The target is VapC, a bacterial ribonuclease of the kind that forms the toxin in toxin-antitoxin pairs. Its binding site spans a helical surface and the neighbouring loops and strands, and the binder is a nanobody (VHH). All structures and outcomes here are computed predictions, not laboratory measurements.

Target sequence: MRYLLDTNIFIAGMKGVEQIRNKLETTPLSELILSPVVLGELGHGVEKSLHREKNAARLARMVDGLQLVALDAGTSRHYGIIRATLERQGMPIGANDYWIAAQAVALRAVLVTDNLREFSRVPGLMVENWLA

Starting nanobody: EVQLVESGGGVVQPGGSLRLSCAASGFTISVYDVYWYRQAAGIERELIASIWPEGDTRYVDSVKGRFTISRDNSENTMYLQMNSLRAEDTGLYYCAALYVDWSDGPYILYWGQGTLVTVSS

Backbone model:
Amino acid sequence: MRYLLDTNIFIAGMKGVEQIRNKLETTPLSELILSPVVLGELGHGVEKSLHREKNAARLARMVDGLQLVALDAGTSRHYGIIRATLERQGMPIGANDYWIAAQAVALRAVLVTDNLREFSRVPGLMVENWLA
Amino acid sequence: EVQLVESGGGVVQPGGSLRLSCAASGFTISVYDVYWYRQAAGIERELIASIWPEGDTRYVDSVKGRFTISRDNSENTMYLQMNSLRAEDTGLYYCAALYVDWSDGPYILYWGQGTLVTVSS
């Protein structure tokens, strides 16, 4: 089973939320996927933070050894389909969230997120909330 | 006419079992990604089990080890075997079928109408 972790899950891990730390420690690294979109959002948060160097070090340790999976043509195809589908339904999600969802669907991964309301709208996307 | 029709829902005691069926007509289910969703009262519909044309399966943690999704291509039908049922499994169960062509083919999504499962003593 492969898991793609949403940005807020990593943030909770960096803040020391025990549920997330325990899940990360008990999940094989080979089952964890790091999205470039999620990494970019985390990097943005680091650059905005009051404690930039400390938070950069926390991020580096958090993502050390995770498989960074590039966006590919198949993911881009799912992005177009997901975005058009949700827009027709009047149920748009955030711009980066379309990419995160598309990558999870294309990889047949479970998306780990606390934003179940929005991501549950994506057909074929299996979601879990490790903060529940 | 294209249809997905669920059946097999009902009332069952905790610890019991049910087998849900999802019969497809008007299309060939074997080339589709097939899903089971459930919706409890007051909660958003959640995807709980998936099966792909190649036979790969995925489950959410809350049903893993208790539920089994399967397919009978000769009957154009998908199943969800539900064992060790709990009160929190109560809800409407929907099947859905998704076809996504790897080239520029159509995006096709079909939904069933749902079948009710009630787990109560």

Numbering is sequential along each chain and follows no antibody scheme. In the starting design, CDR2 meets target R108, with W52 lying against it and E54 and D56 forming salt bridges to it. Binder Y35, Y37, L47, R58 and V60 cover the target's G124 to M126 segment, while framework D61 pairs with target K23. CDR3 rests on target G74, H78, I81 and P123. Each variant is compared with the parent sequence, meaning the best design up to that point.

The replacement V100H is likely to be neutral for binding relative to the starting design. In CDR3, valine contacts target H78 and I81, whereas histidine keeps only H78. Binder W102 now reaches target I81, which may compensate. The parent sequence is unchanged.

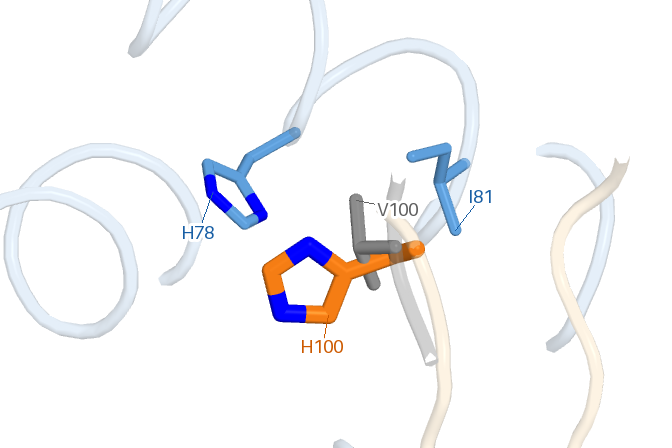
V100H beside target H78 and I81, with the old side chain in gray, the new one in orange and target residues in blue. Only one of the repeated predictions is pictured each time, with dashes for its possible hydrogen bonds; the text goes by what most predictions agree on, which may be fewer bonds.

Modelling places the variant with E54Q and D101G below the parent sequence. Glutamine removes the charge with which E54 pairs with target R108, and glycine may loosen CDR3 where D101 only grazes target R77. The variant has no reliable predicted placement, and either replacement could be responsible. Neither is kept.

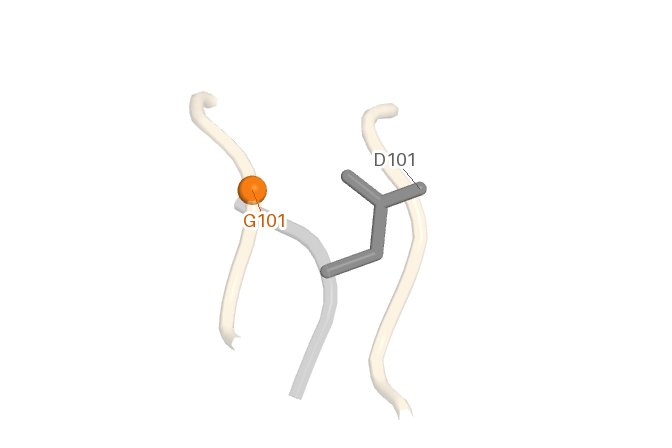
D101G, with no target residue near enough to be drawn.

With W52E, E54K, V100L and D104Q, the nanobody is predicted to grip the target far less well. In the parent sequence, W52 and E54 engage target R108, V100 meets target H78 and I81, and D104 brushes target R77. No dependable complex emerges for the variant, which is set aside. Losing a ring and placing a positive charge near the arginine are plausible causes, though neither is isolated.

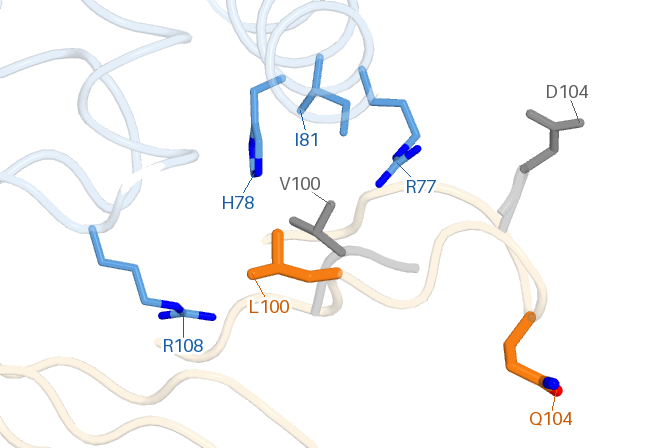
V100L and D104Q, with target R77, H78, I81 and R108.

Between the parent sequence and the variant carrying Y59T, L98F, S103F and Y107F, the better predicted binder is the parent, by a wide margin. Of the original residues, only Y107 makes substantial contact, with target I81. Binder Y59 skims target M1 and M126, S103 skims target R77, and L98 has no stable partner. The variant's position is uncertain, so its contacts cannot identify the cause.

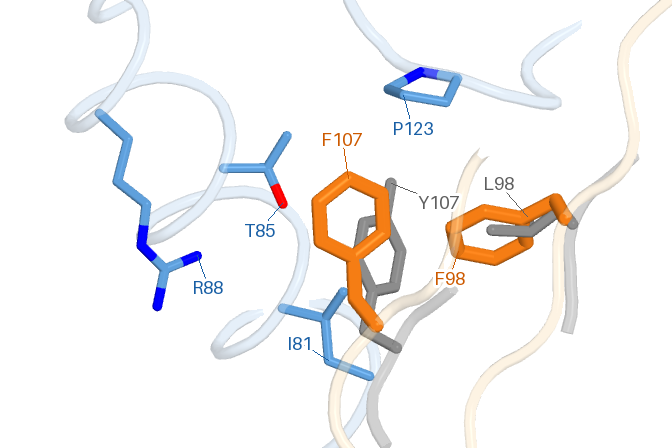
Y107F and L98F superimposed on the parent's pose, with target I81, T85, R88 and P123.

For S103D, the predicted change in binding is a decrease. The CDR3 serine lies at the edge of target R77, where an acid might seem well suited, yet the variant cannot be placed with confidence. Aspartate may disturb a loop that already carries D101 and D104, although the contacts do not establish this. Serine stays.

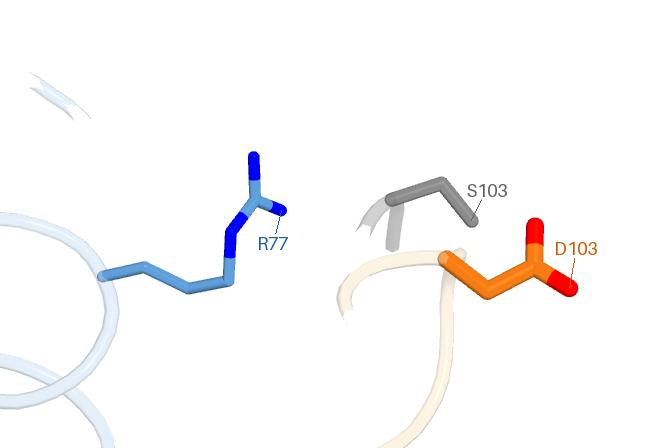
S103D superimposed on the parent's pose, with target R77.

When W52Y is put into the binder, predicted affinity rises sharply. Both aromatic side chains lie against target R108, so the contacts alone do not explain the gain. Flat rings commonly stack with arginine, and the smaller, hydroxyl-bearing tyrosine may fit this part of CDR2 better. The variant becomes the parent sequence.

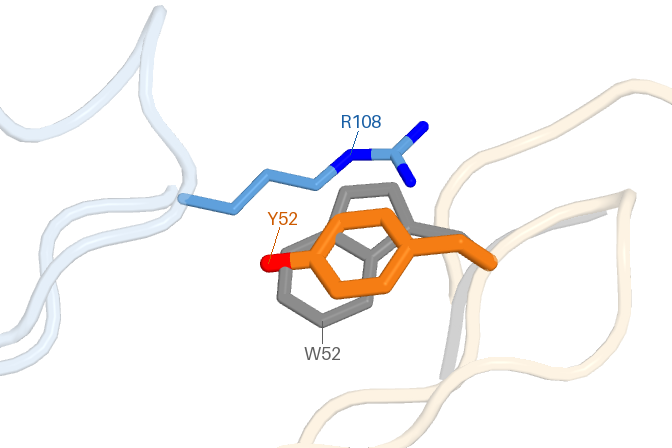
W52Y beside target R108.

Y52T is likely to be strongly detrimental to binding relative to this new parent. Threonine is short and branched, with no ring to offer target R108, and the model no longer settles on a binding arrangement. The advantage of tyrosine over tryptophan therefore seems to involve more than reduced size, and Y52 is retained.

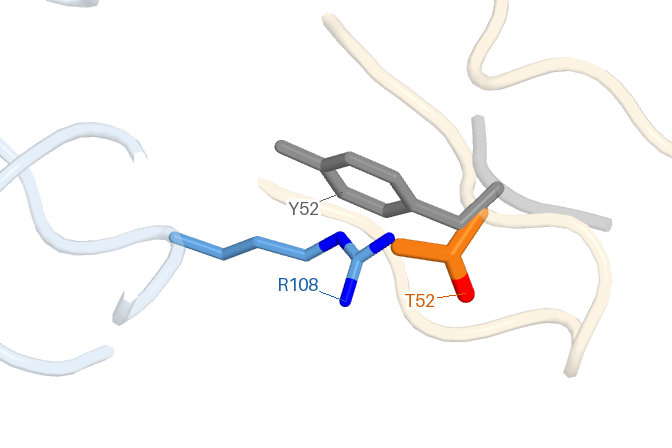
Y52T beside target R108.

Prediction ranks the combination of V34L, W102D, D104R and P106E above the parent sequence. In CDR3, W102 had rested on target G74 and R77, while D102 keeps the R77 contact and adds a salt bridge to it. Position 106 shifts its marginal contact from target R77 to I81, and positions 34 and 104 have no lasting contact before or after. Binder V100 loses target I81, and G105 loses its backbone hydrogen bond to target R77. The new charge pair may contribute, but so may changes in loop shape. All four replacements are carried forward.

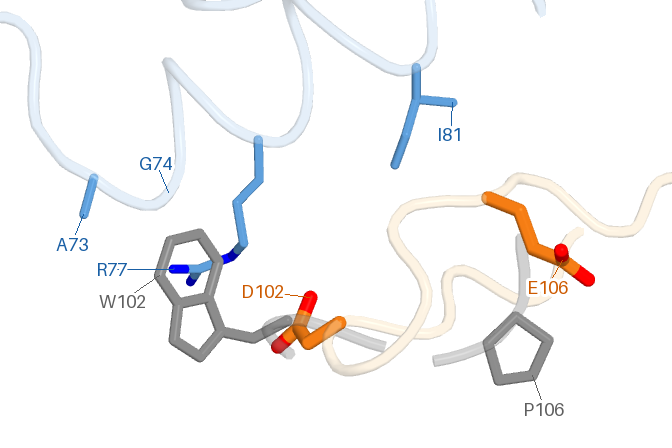
W102D and P106E, with target A73, G74, R77 and I81.

With L98D, the binder is expected to hold the target much more weakly. Leucine has no persistent target contact in the parent sequence, and the variant yields no trustworthy complex, so no particular lost contact accounts for the result. A charge at the base of CDR3 may disrupt nonpolar packing that supports the loop. Leucine is kept.

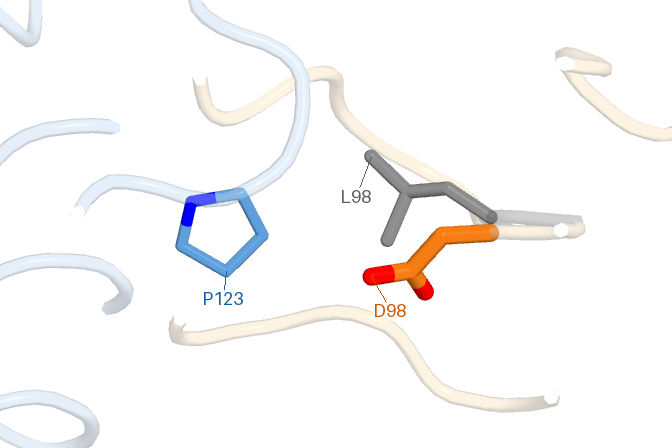
L98D superimposed on the parent's pose, with target P123.

Of the parent sequence and the D102S variant, neither is predicted to be the better binder. Serine still lies against target R77 but cannot form the salt bridge. This suggests that the bridge adds little, as is common for charge pairs exposed to water, and cautions against crediting it with the earlier gain. The parent keeps D102.

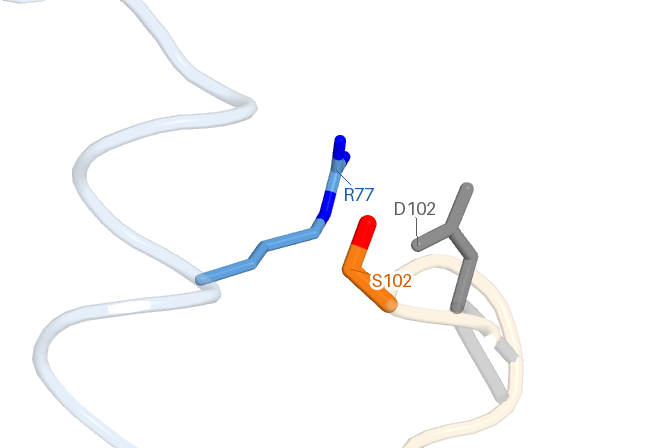
D102S beside target R77.

The computed effect of Y35F, Y52L, L98Y and Y107F together is a large decrease in binding. Binder F35, L52 and F107 still meet target G124, R108 and I81 respectively. Y98 gains contact with target V105 and a hydrogen bond to target H78, and binder D33 pairs with target R108. Against this, framework E44 leaves target R117, and D61 loses its backbone hydrogen bond to target E128. Removing the ring at position 52 is a reasonable suspect given Y52T, but the effects cannot be separated. The variant is dropped despite its new contacts.

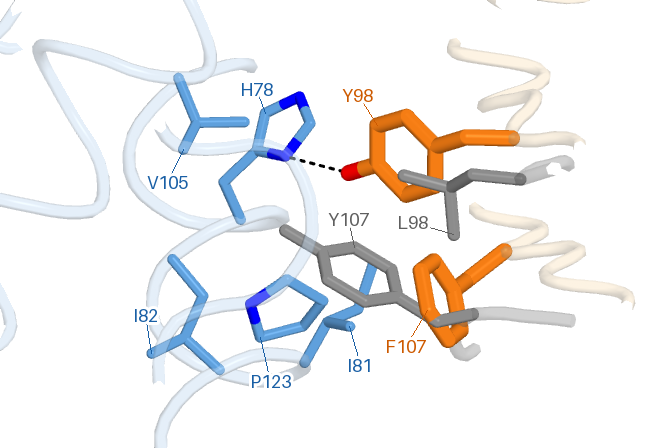
Y107F and L98Y, with target H78, I81, I82, V105 and P123.

When E106F is introduced, modelled affinity holds. Glutamate only just reaches target I81, and phenylalanine finds no consistent partner, so this CDR3 side chain probably matters little to the interface. Binder D56 regains its salt bridge with target R108 without evident benefit, and the parent sequence stands.

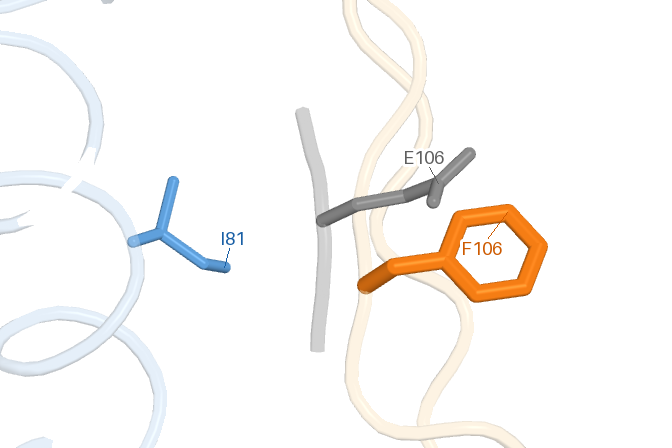
E106F, with target I81.

Y35V is likely to leave binding about where it is. The CDR1 tyrosine rests on target G124, a contact that the shorter valine gives up, while binder L98 comes against target P123. The lost contact may be minor, or the new one may offset it. The replacement is not adopted.

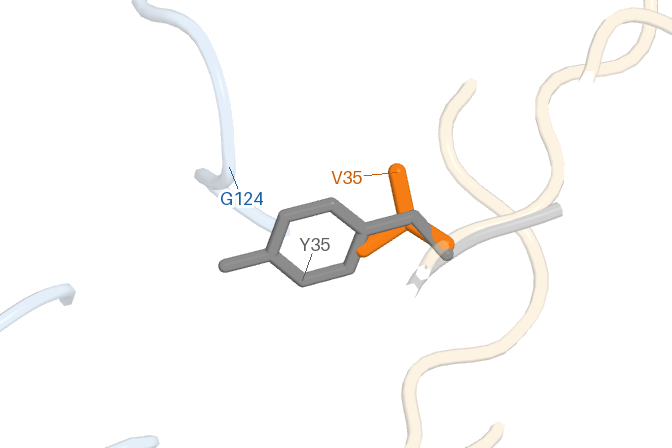
Y35V, with target G124.

Modelling puts the variant with R58L and D102W above the parent sequence. In CDR2, R58 had contacted target M1 and M126 and donated a hydrogen bond to the backbone of target R108. Leucine gives up that bond but covers target V110 as well as the methionines, a nonpolar patch that suits it. In CDR3, tryptophan exchanges the salt bridge for broader packing across target R77, H78 and I81. Elsewhere, binder D56 pairs with target R108, D61 hydrogen-bonds to target Y3, and L98 meets target P123. Better nonpolar coverage is a plausible explanation, though neither replacement is tested alone. Both enter the parent sequence.

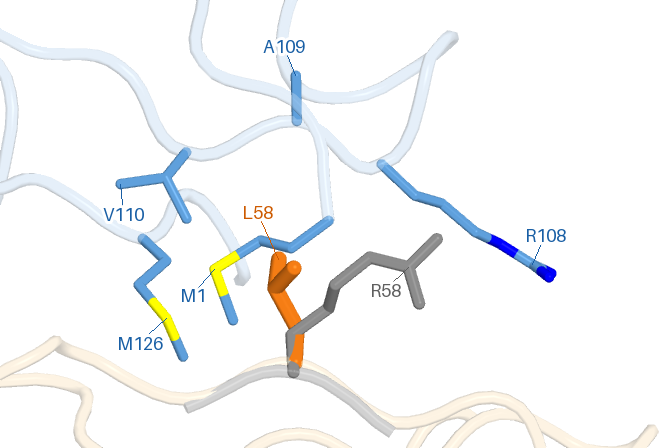
R58L, with target M1, R108, A109, V110 and M126.

With Y52D, L58R, W102T and L109W, the predicted grip on the target is far weaker. Binder D52 and D33 form salt bridges with target R108, but E54 and D56 lose theirs, and the tyrosine ring is gone. R58 recovers its hydrogen bond to the target backbone while losing target V110 and bringing a like charge close to target R108. T102 retains only a glancing contact with target R77, W109 meets target P123 as leucine did, and D61 loses its bond to target Y3. The new charge pairs apparently fail to make up for these losses, and the variant is discarded.

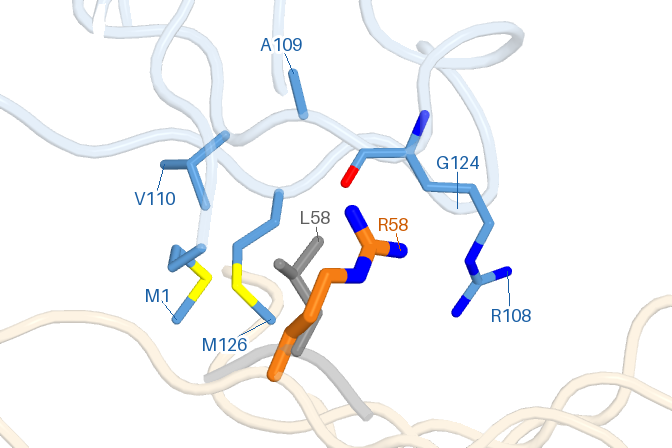
L58R, with target M1, R108, A109, V110, G124 and M126.

Of the parent sequence and the variant with Y52E and Y107Q, the parent is by far the better predicted binder. Its Y52 lies against target R108, and its Y107 spans target I81, I82, T85 and P123. Flexible polar side chains are probably poor substitutes for these rings, but the variant has no well-defined placement and the loss cannot be divided between them.

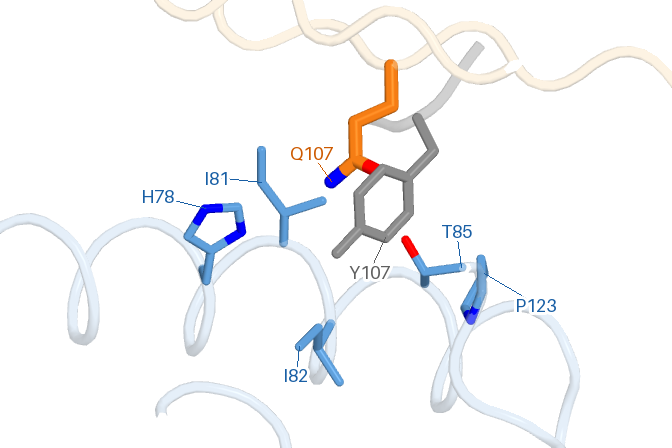
Y107Q superimposed on the parent's pose, with target H78, I81, I82, T85 and P123.

The best design overall carries V34L, W52Y, R58L, D104R and P106E, with position 102 back at its original tryptophan. It is predicted to bind far better than the starting nanobody, and its interface is modelled with confidence.

Final sequence: EVQLVESGGGVVQPGGSLRLSCAASGFTISVYDLYWYRQAAGIERELIASIYPEGDTLYVDSVKGRFTISRDNSENTMYLQMNSLRAEDTGLYYCAALYVDWSRGEYILYWGQGTLVTVSS

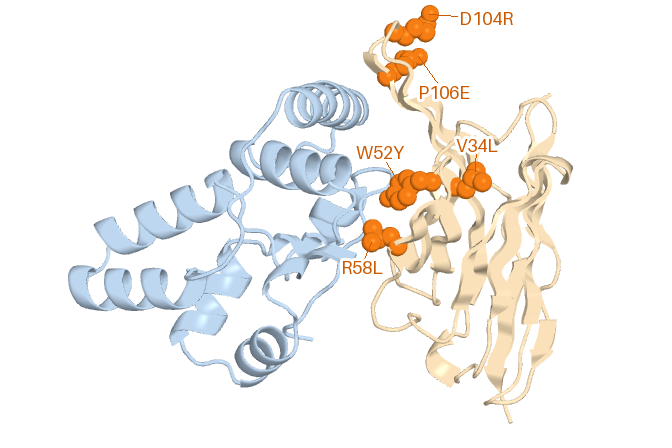
The final complex, with the target in pale blue, the binder in pale orange and side chains that differ from the start as orange spheres.

The predictions favor a binder that surrounds target R108 with a tyrosine at position 52 and acids at 54 and 56. The tyrosine has the clearest support, since single replacements rank it far above both tryptophan and threonine. On evidence from combined replacements, they also favor leucine at 58 against target M1, V110 and M126, and aromatic residues at 102 and 107 over the helical surface around target I81. Framework Y37, L47, V60 and D61 complete the interface along target G124 to E128, although no alternatives are tested there.

Binder positions 35, 100 and 106 each tolerate the single replacement tried, and position 102 does as well with serine as with aspartate. The predictions disfavor aspartate at 98 or 103, even though those positions make little direct contact, and every variant without a ring at 52 fares far worse. Against this site, well-fitted aromatic and nonpolar packing appears to count for more than an added salt bridge.